Single replacements in an antibody Fv directed at an acylphosphatase-like domain

The target, an acylphosphatase-like domain-containing protein from Anaerolineae (possibly one domain of it): MSEAWTYEIEVQGRIGERWAHWFDDMLVTARGEAQSARTTLTGTVADQAALLGLLQKLYTLGLPLLLVRRK

The starting Fv: VH: QVQLVQSGSELKKPGASVKVSCKASGYGATINYMHWVRQAPGQGLEWMGWIKRVTLKATYADDFKGRFVFSLDTSVSTAYLQISSLKAEDTAVYYCARYSSPSNNFGYWGQGTLVTVSS VL: DIVMTQSPLSLPVTPGEPASISCKSSQSLFDSQVNLNLLAWYLQKPGQSPQLLIYWASNRASGVPDRFSGSGSGTDFTLKISRVEAEDVGVYYCKQTYEGDAFGQGTKLEIK

Predicted starting complex, target first:
Amino acid sequence: MSEAWTYEIEVQGRIGERWAHWFDDMLVTARGEAQSARTTLTGTVADQAALLGLLQKLYTLGLPLLLVRRK
Amino acid sequence: QVQLVQSGSELKKPGASVKVSCKASGYGATINYMHWVRQAPGQGLEWMGWIKRVTLKATYADDFKGRFVFSLDTSVSTAYLQISSLKAEDTAVYYCARYSSPSNNFGYWGQGTLVTVSS
Amino acid sequence: DIVMTQSPLSLPVTPGEPASISCKSSQSLFDSQVNLNLLAWYLQKPGQSPQLLIYWASNRASGVPDRFSGSGSGTDFTLKISRVEAEDVGVYYCKQTYEGDAFGQGTKLEIK
């Protein structure tokens, strides 16, 4: 059984309020405005499949991936 | 495949309080958020708002700010709607609902809880 | 707030005939980030909880018969039933998810 790990994921842009529930296990923090906006998602992820699921949702929203870090 | 089971119907007098429960079960039943929808007798569906587990922060539609309180108890996979200072106009069926993937729309609904407020 | 307006509000139909329901929003529901119209249709059969029929304007939910179709974009959307069956009786709601969730007032489909 895989262990849960805390991840920090950073993307360029903002996650619109209408999509927020896709990431409700994550602390979502946005910074900056307009073209310089960045969003950090921090939280515990159950396994690697759950991580891939999160990344696929971000891909669907068209948000460029900047960082994935296991803490 | 999530199943939402709500508490039974309630008959209350004006001024009382009620707490409706919505228990999530089945595969993927972790309760991370819950939406609530009201339907007065013979009327349409009315979105009340939602609560999110990570922040324990509720968002209420304008007409539901005040006497309506959402809460979650993750230890028993249950969401709650509490209505205080009940008025006759609160008589309605109250649904819990969750988005389904990929639709991003309410694919899962509780069976509804009828709350009747009469003197 | 986004207002959803349905027409007609009552729709008597002869079995086997088509039915069409219009839904208009007070502002565009098109999300250019994902190139989708954030409009859904629900059916509430008598005595039941609502069920999702169509999402993103034209995508049928799982298990929904292909006689149901959705179309439209921006502010104007249509639900069509190619051949109404007795089991289709109930109240149909459109709903936007562009900003919060808001339902139309409902269209009651009845067999005449």
């Amino acid at each position: 059984m895989s262990e849960a790990w805390t991840y920090e994921i950073e993307v360029q842009g903002r996650i619109g309020e209408r999509w927020a529930h896709w990431f409700d296990d994550m602390l979502v923090t946005a910074r900056g405005e307009a073209q310089s906006a960045r969003t950090t998602l921090t939280g515990t992820v159950a396994d690697q499949a759950a991580l891939l699921g999160l990344l696929q949702k971000l891909y669907t929203l068209g948000l460029p991936l900047l960082l994935v870090r296991r803490k | 495949q999530v199943q939402l089971v709500q508490s039974g119907s309630e008959l209350k007098k004006p001024g009382a309080s009620v707490k409706v429960s919505c228990k999530a079960s089945g595969y993927g039943a972790t309760i991370n958020y819950m939406h609530w929808v009201r339907q007065a007798p013979g009327q349409g569906l009315e979105w009340m708002g939602w609560i999110k587990r990570v922040t324990l922060k509720a968002t209420y539609a304008d007409d539901f700010k005040g006497r309506f309180v959402f809460s979650l108890d993750t230890s028993v996979s249950t969401a709650y709607l509490q209505i205080s200072s009940l008025k006759a106009e609160d008589t309605a069926v109250y649904y819990c609902a969750r988005y389904s993937s990929p639709s991003n729309n309410f694919g899962y609904w509780g069976q509804g809880t009828l709350v009747t407020v009469s003197s | 707030d986004i207002v959803m307006t349905q027409s007609p509000l009552s729709l008597p139909v002869t079995p086997g005939e088509p039915a069409s329901i219009s839904c208009k929003s007070s502002q565009s529901l098109f999300d250019s980030q994902v190139n989708l119209n954030l409009l859904a249709w629900y059916l509430q059969k008598p005595g039941q909880s609502p069920q999702l029929l169509i999402y993103w304007a034209s995508n049928r939910a799982s298990g929904v018969p292909d006689r149901f179709s959705g179309s439209g974009s921006g502010t104007d959307f249509t639900l069509k039933i190619s051949r109404v069956e007795a089991e289709d009786v109930g109240v149909y709601y459109c709903k936007q998810t562009y900003e919060g969730d808001a339902f139309g007032q409902g269209t009651k489909l009845e067999i005449k």

The site spans target residues Glu17 to Thr29, running through loop, helix and strand, together with Thr44, Lys57 and Thr60 to Gly62. Numbering is sequential along each chain, and antibody residues are marked VH or VL. All structures and binding outcomes here are model predictions, not assay measurements. The starting Fv, which the model cannot place confidently on the target, is the initial working design.

Per the model, binding after VH Pro102Arg moves upward relative to the working design. The Fv now adopts a definite pose, although the arginine only grazes target Trp22 and Lys57. Removing proline may free the CDR-H3 backbone to fit the site. The replacement is carried forward.

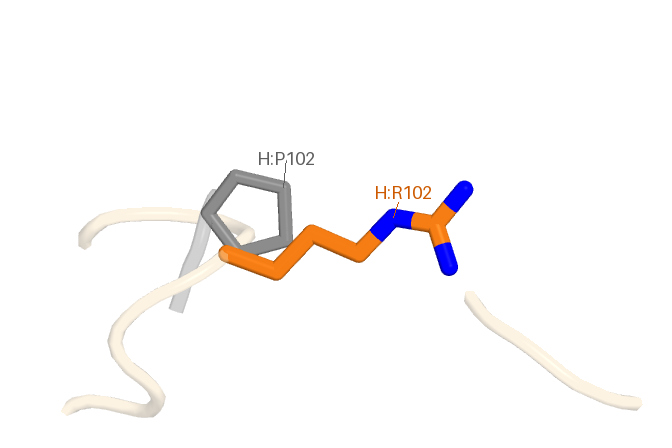
VH Pro102Arg, with the earlier Fv overlaid on the new pose and no target residue near enough to draw; close-ups show old side chains in gray, new ones in orange and target residues in blue. In every panel, a dashed line is a polar contact in that particular model; some don't hold up in repeat predictions, and the text doesn't count them.

VH Asn104Lys, placed in the working design, shifts predicted binding unfavorably. This CDR-H3 asparagine rests on target Trp22 and hydrogen-bonds to the backbone of target Arg18 and Trp22. With lysine, the pose becomes uncertain, plausibly because a long cation cannot reproduce the short amide's bonds.

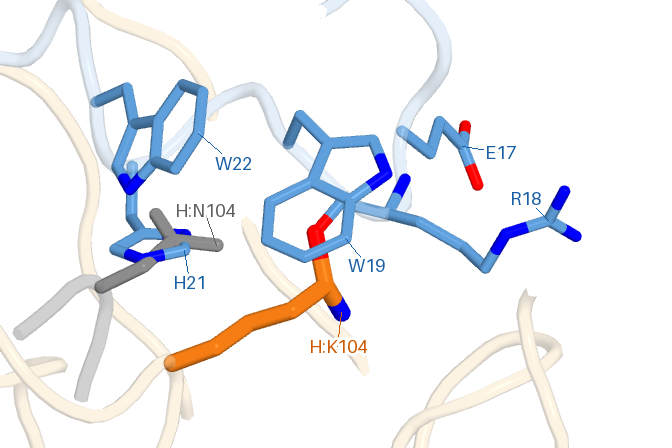
VH Asn104Lys with target Glu17, Arg18, Trp19, His21 and Trp22.

With VH Gly107Ala included, the Fv is expected to track the working design closely. Neither residue at this CDR-H3 position makes lasting contact with the target. The added methyl appears tolerated but is not retained.

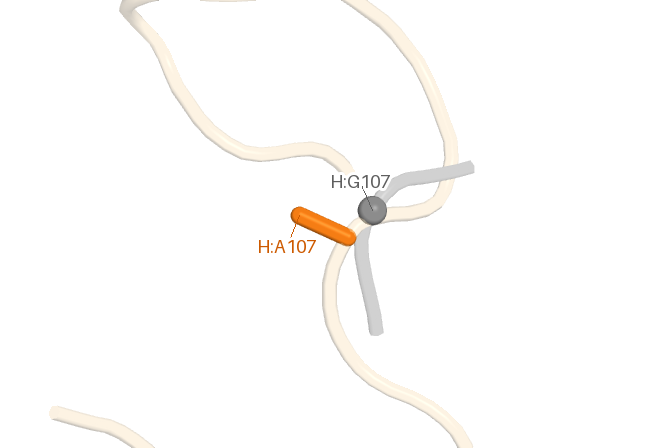
VH Gly107Ala, with no target residue near enough to draw.

VL Asp31Trp is predicted to reduce affinity compared with the working design. The CDR-L1 aspartate forms a salt bridge with target Arg18 and both touches and hydrogen-bonds to target Trp19. Tryptophan removes the charge and adds bulk, either of which could explain why this candidate has no reliable pose.

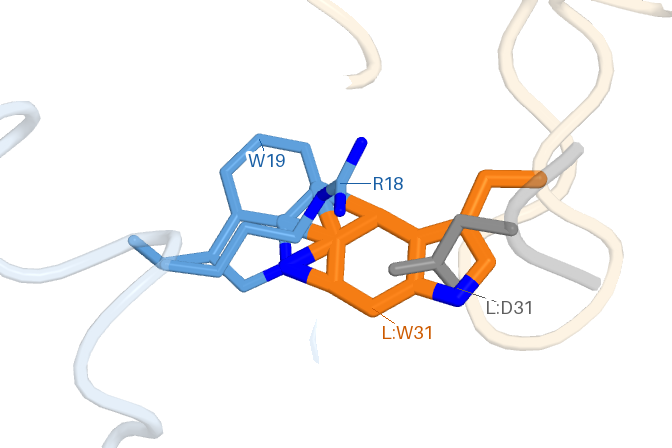
VL Asp31Trp with target Arg18 and Trp19.

With VH Asn32His, modelled binding is essentially unaffected. The CDR-H1 asparagine bonds to the backbone of target Asp24 and Met26, whereas histidine lies against target Asp24 and Asp25 and hydrogen-bonds to the latter. VL Val34 gains contact with target Leu61, but CDR-H3 loses a salt bridge and hydrogen bonds. These changes seem to cancel, and asparagine stays.

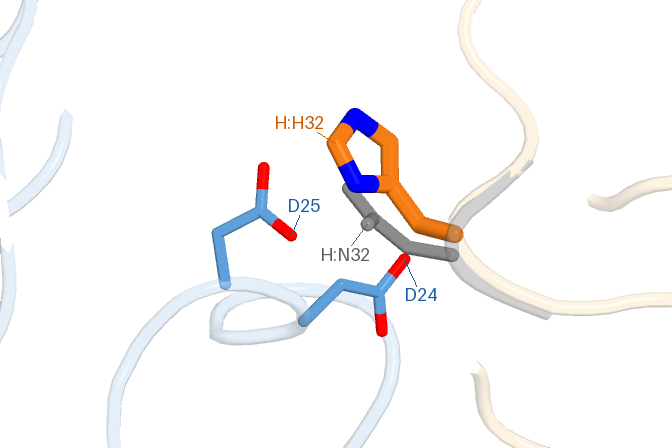
VH Asn32His with target Asp24 and Asp25, the earlier Fv overlaid on the new pose.

Per the model, binding after VH Ser103Thr moves sharply upward. Neither side chain steadily touches the target, and VH Arg98 loses its salt bridge to target Asp25, so the contacts do not explain the gain. Branched threonine may steady CDR-H3. It joins the working design.

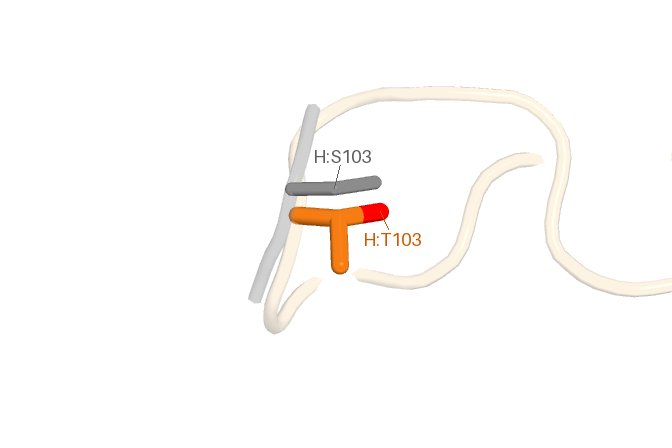
VH Ser103Thr, with no target residue near enough to draw.

VH Val54Trp shifts predicted binding unfavorably. Both residues at this CDR-H2 position lean on target Leu27, but with tryptophan, VH Asn32 loses its bond to the backbone of target Met26. The larger ring may displace the neighboring loop.

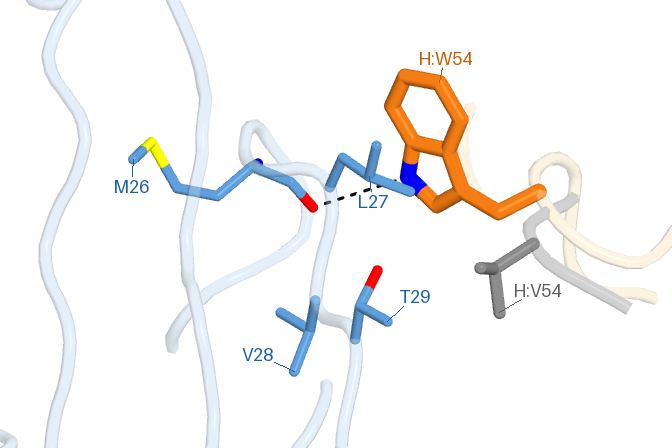
VH Val54Trp with target Met26, Leu27, Val28 and Thr29.

With VH Tyr99Phe included, the Fv is expected to fall far short of the working design. Either ring in CDR-H3 lies against target His21. VH Arg98 regains its salt bridge to target Asp25, while VH Asn104 loses contact with target Trp19. The hydroxyl has no identified target partner, so it may help shape the loop.

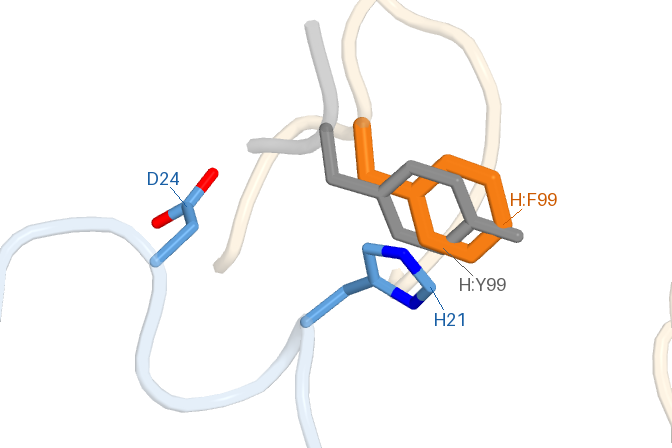
VH Tyr99Phe with target His21 and Asp24.

VH Tyr27Asp is predicted to reduce affinity. This CDR-H1 position has no persistent target contact in either form. VH Lys52 gains a salt bridge to target Glu17, but VH His35 no longer nestles against target His21, suggesting that the tyrosine supports the interface indirectly.

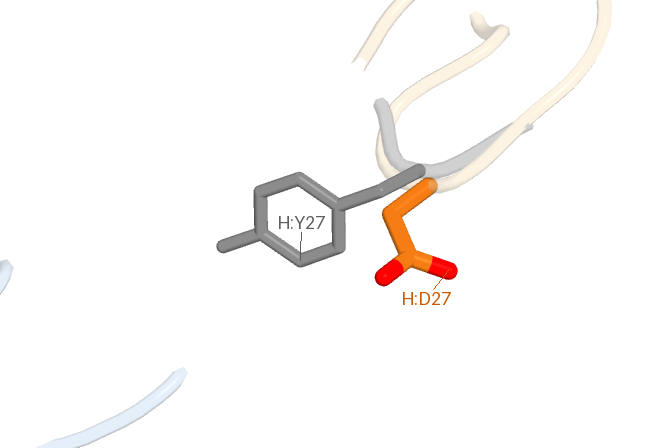
VH Tyr27Asp, with the earlier Fv overlaid on the new pose and no target residue near enough to draw.

With VH His35Arg, modelled binding suffers greatly. Like the CDR-H1 histidine, arginine both touches and hydrogen-bonds to target His21, although VL Asp31 loses its bond to target Trp19. A long, charged side chain may fit poorly where a compact ring sat.

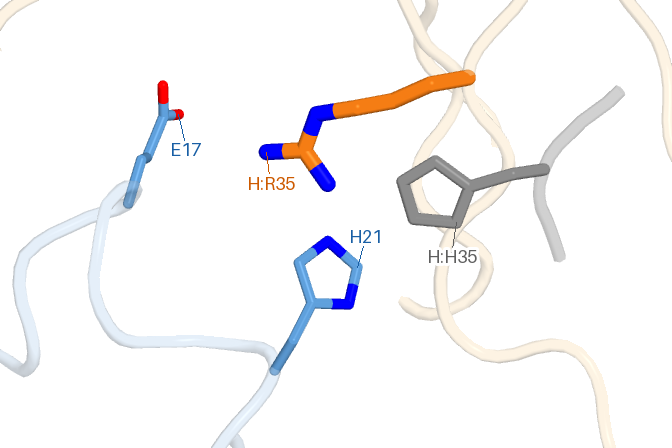
VH His35Arg with target Glu17 and His21.

Per the model, binding after VL Tyr98Ile moves sharply downward. Both residues in CDR-L3 contact target Arg18 and bond to it through their own backbone. The unchanged contacts leave the loss unexplained, though an aromatic face generally suits arginine better than a branched aliphatic group does.

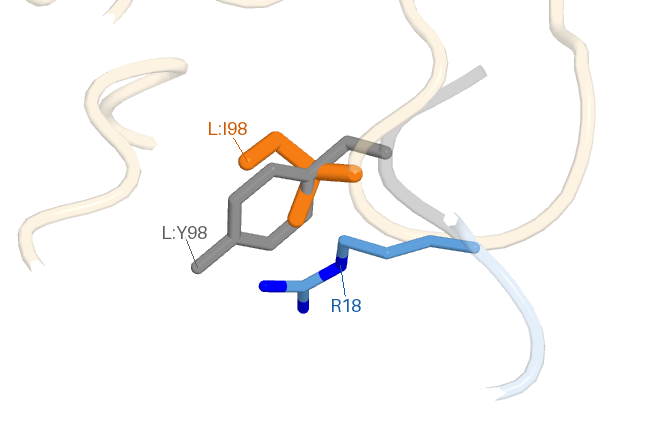
VL Tyr98Ile with target Arg18.

VH His35Asn shifts predicted binding unfavorably. Asparagine keeps the hydrogen bond to target His21 but gives up the close packing. Taken with the arginine candidate, this suggests that histidine's size and shape matter beyond its hydrogen bonding.

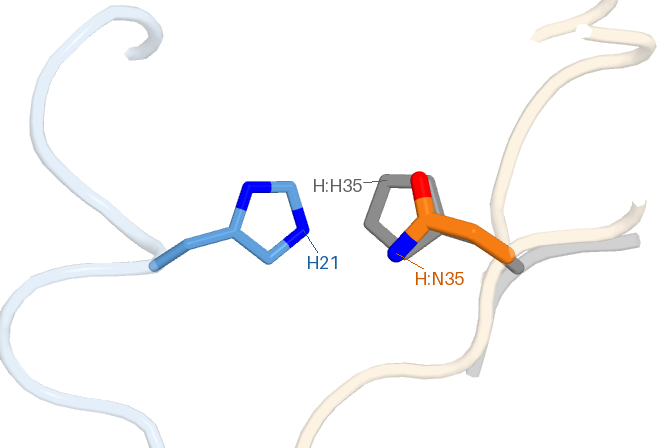
VH His35Asn with target His21.

With VH Asn104Val included, the Fv is expected to underperform the working design. Valine still rests on target Trp19 and Trp22, but its nonpolar side chain cannot bond to the latter's backbone. VH His35 also loses its packing with target His21, and VH Ser101 its bond to target Lys57.

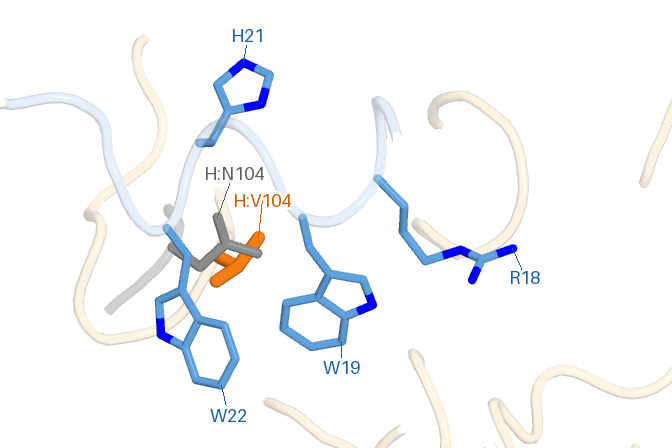
VH Asn104Val with target Arg18, Trp19, His21 and Trp22.

VH Ser101Gln is predicted to reduce affinity. The CDR-H3 serine bonds through its backbone to target Lys57. Glutamine bonds to target Lys57 and Trp22 and lies against the latter, but VH Asn32 and VH Asn104 lose bonds to the backbone of target Met26 and Trp22, respectively. The longer side chain apparently gains contacts at its neighbors' expense.

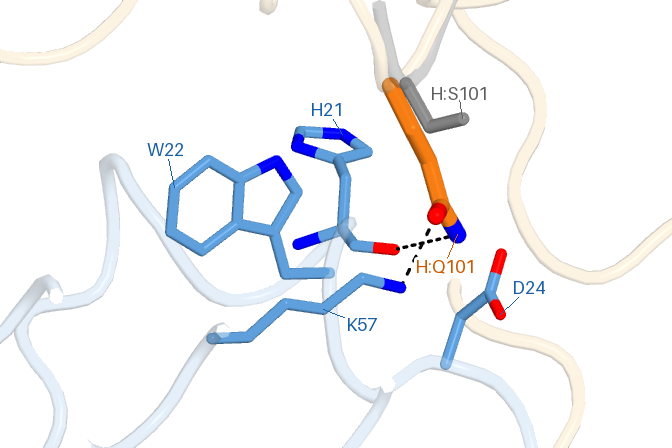
VH Ser101Gln with target His21, Trp22, Asp24 and Lys57, the earlier Fv overlaid on the new pose.

With VH Lys52Glu, modelled binding improves greatly. Neither residue at this CDR-H2 position holds a steady target contact, and VH Val54 loses touch with target Leu27. The contacts offer no explanation, although the charge reversal could alter how the loop sits. Glutamate enters the working design.

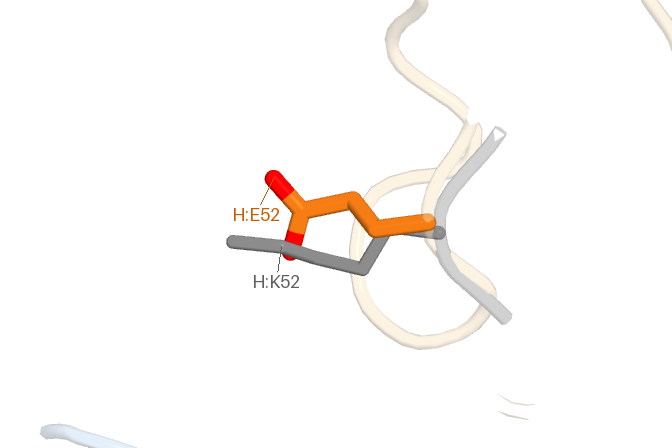
VH Lys52Glu, with no target residue near enough to draw.

Per the model, binding after VH Ser101Ala moves sharply downward. In the current working design, serine hydrogen-bonds to target Asp25 and, through its backbone, to target Trp22 and Lys57. Alanine only brushes these residues. Since glutamine also fares poorly, the position seems to need both small size and polarity.

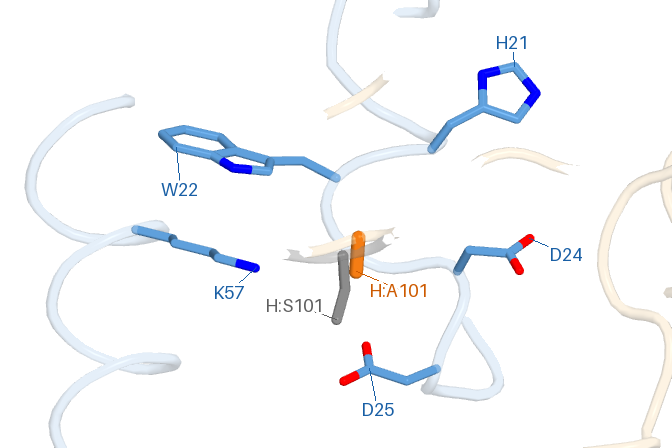
VH Ser101Ala with target His21, Trp22, Asp24, Asp25 and Lys57.

VH Asn104Val, now in the working design containing VH Glu52, shifts predicted binding very unfavorably. Valine again touches both tryptophans of the target loop and helix without bonding to the backbone of target Trp22. VH Ser101 gains packing with target Trp22 but loses its bond to target Asp25, while VH Tyr33 and VH Arg53 lose contact with target Ala20 and Leu27, respectively. The asparagine amide probably helps hold the wider interface in register.

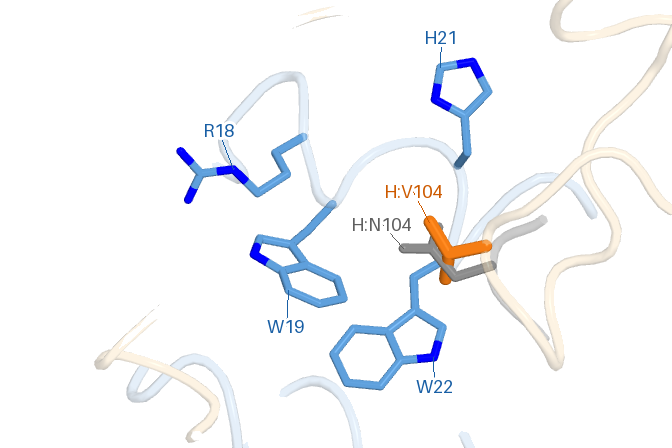
VH Asn104Val in the VH Glu52 background, with target Arg18, Trp19, His21 and Trp22.

The best design carries VH Pro102Arg, VH Ser103Thr and VH Lys52Glu. It has a confidently modelled interface and is predicted to bind far better than the starting Fv.

Its sequence: VH: QVQLVQSGSELKKPGASVKVSCKASGYGATINYMHWVRQAPGQGLEWMGWIERVTLKATYADDFKGRFVFSLDTSVSTAYLQISSLKAEDTAVYYCARYSSRTNNFGYWGQGTLVTVSS VL: DIVMTQSPLSLPVTPGEPASISCKSSQSLFDSQVNLNLLAWYLQKPGQSPQLLIYWASNRASGVPDRFSGSGSGTDFTLKISRVEAEDVGVYYCKQTYEGDAFGQGTKLEIK

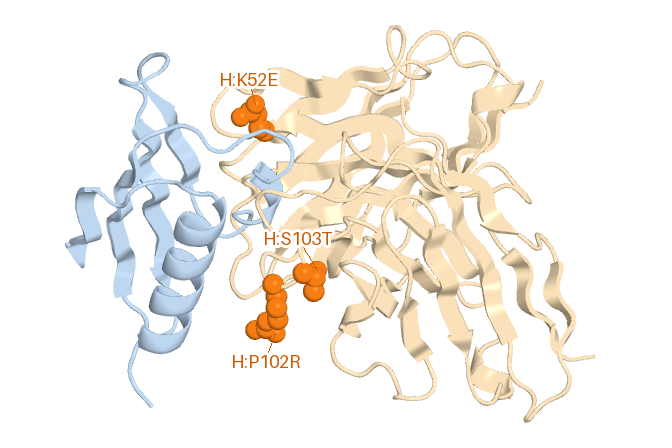
The final complex, with the target in pale blue, the Fv in pale orange and side chains that differ from the start as orange spheres.

The predictions favor a binder that surrounds target Arg18, Trp19, His21 and Trp22 with aromatic and short polar side chains. Target Arg18 is best met by an acid at VL 31 and an aromatic ring at VL 98. Target His21 favors histidine at VH 35 and tyrosine, hydroxyl included, at VH 99, with VH Tyr33 and VH Trp50 alongside. Target Trp19 and Trp22 lie against VL Trp56 and VH Asn104, whose amide also reaches the target backbone. A small hydroxyl side chain at VH 101 suits target Asp25, while VH Arg98 pairs with target Asp24.

All three predicted gains arise at positions with little direct contact, so residues bordering the interface are worth varying. The predictions argue against added bulk at VH 54 or VL 31, long cations at VH 35 or VH 104, an acid in place of VH Tyr27, and nonpolar substitutes for VH Ser101 or VH Asn104.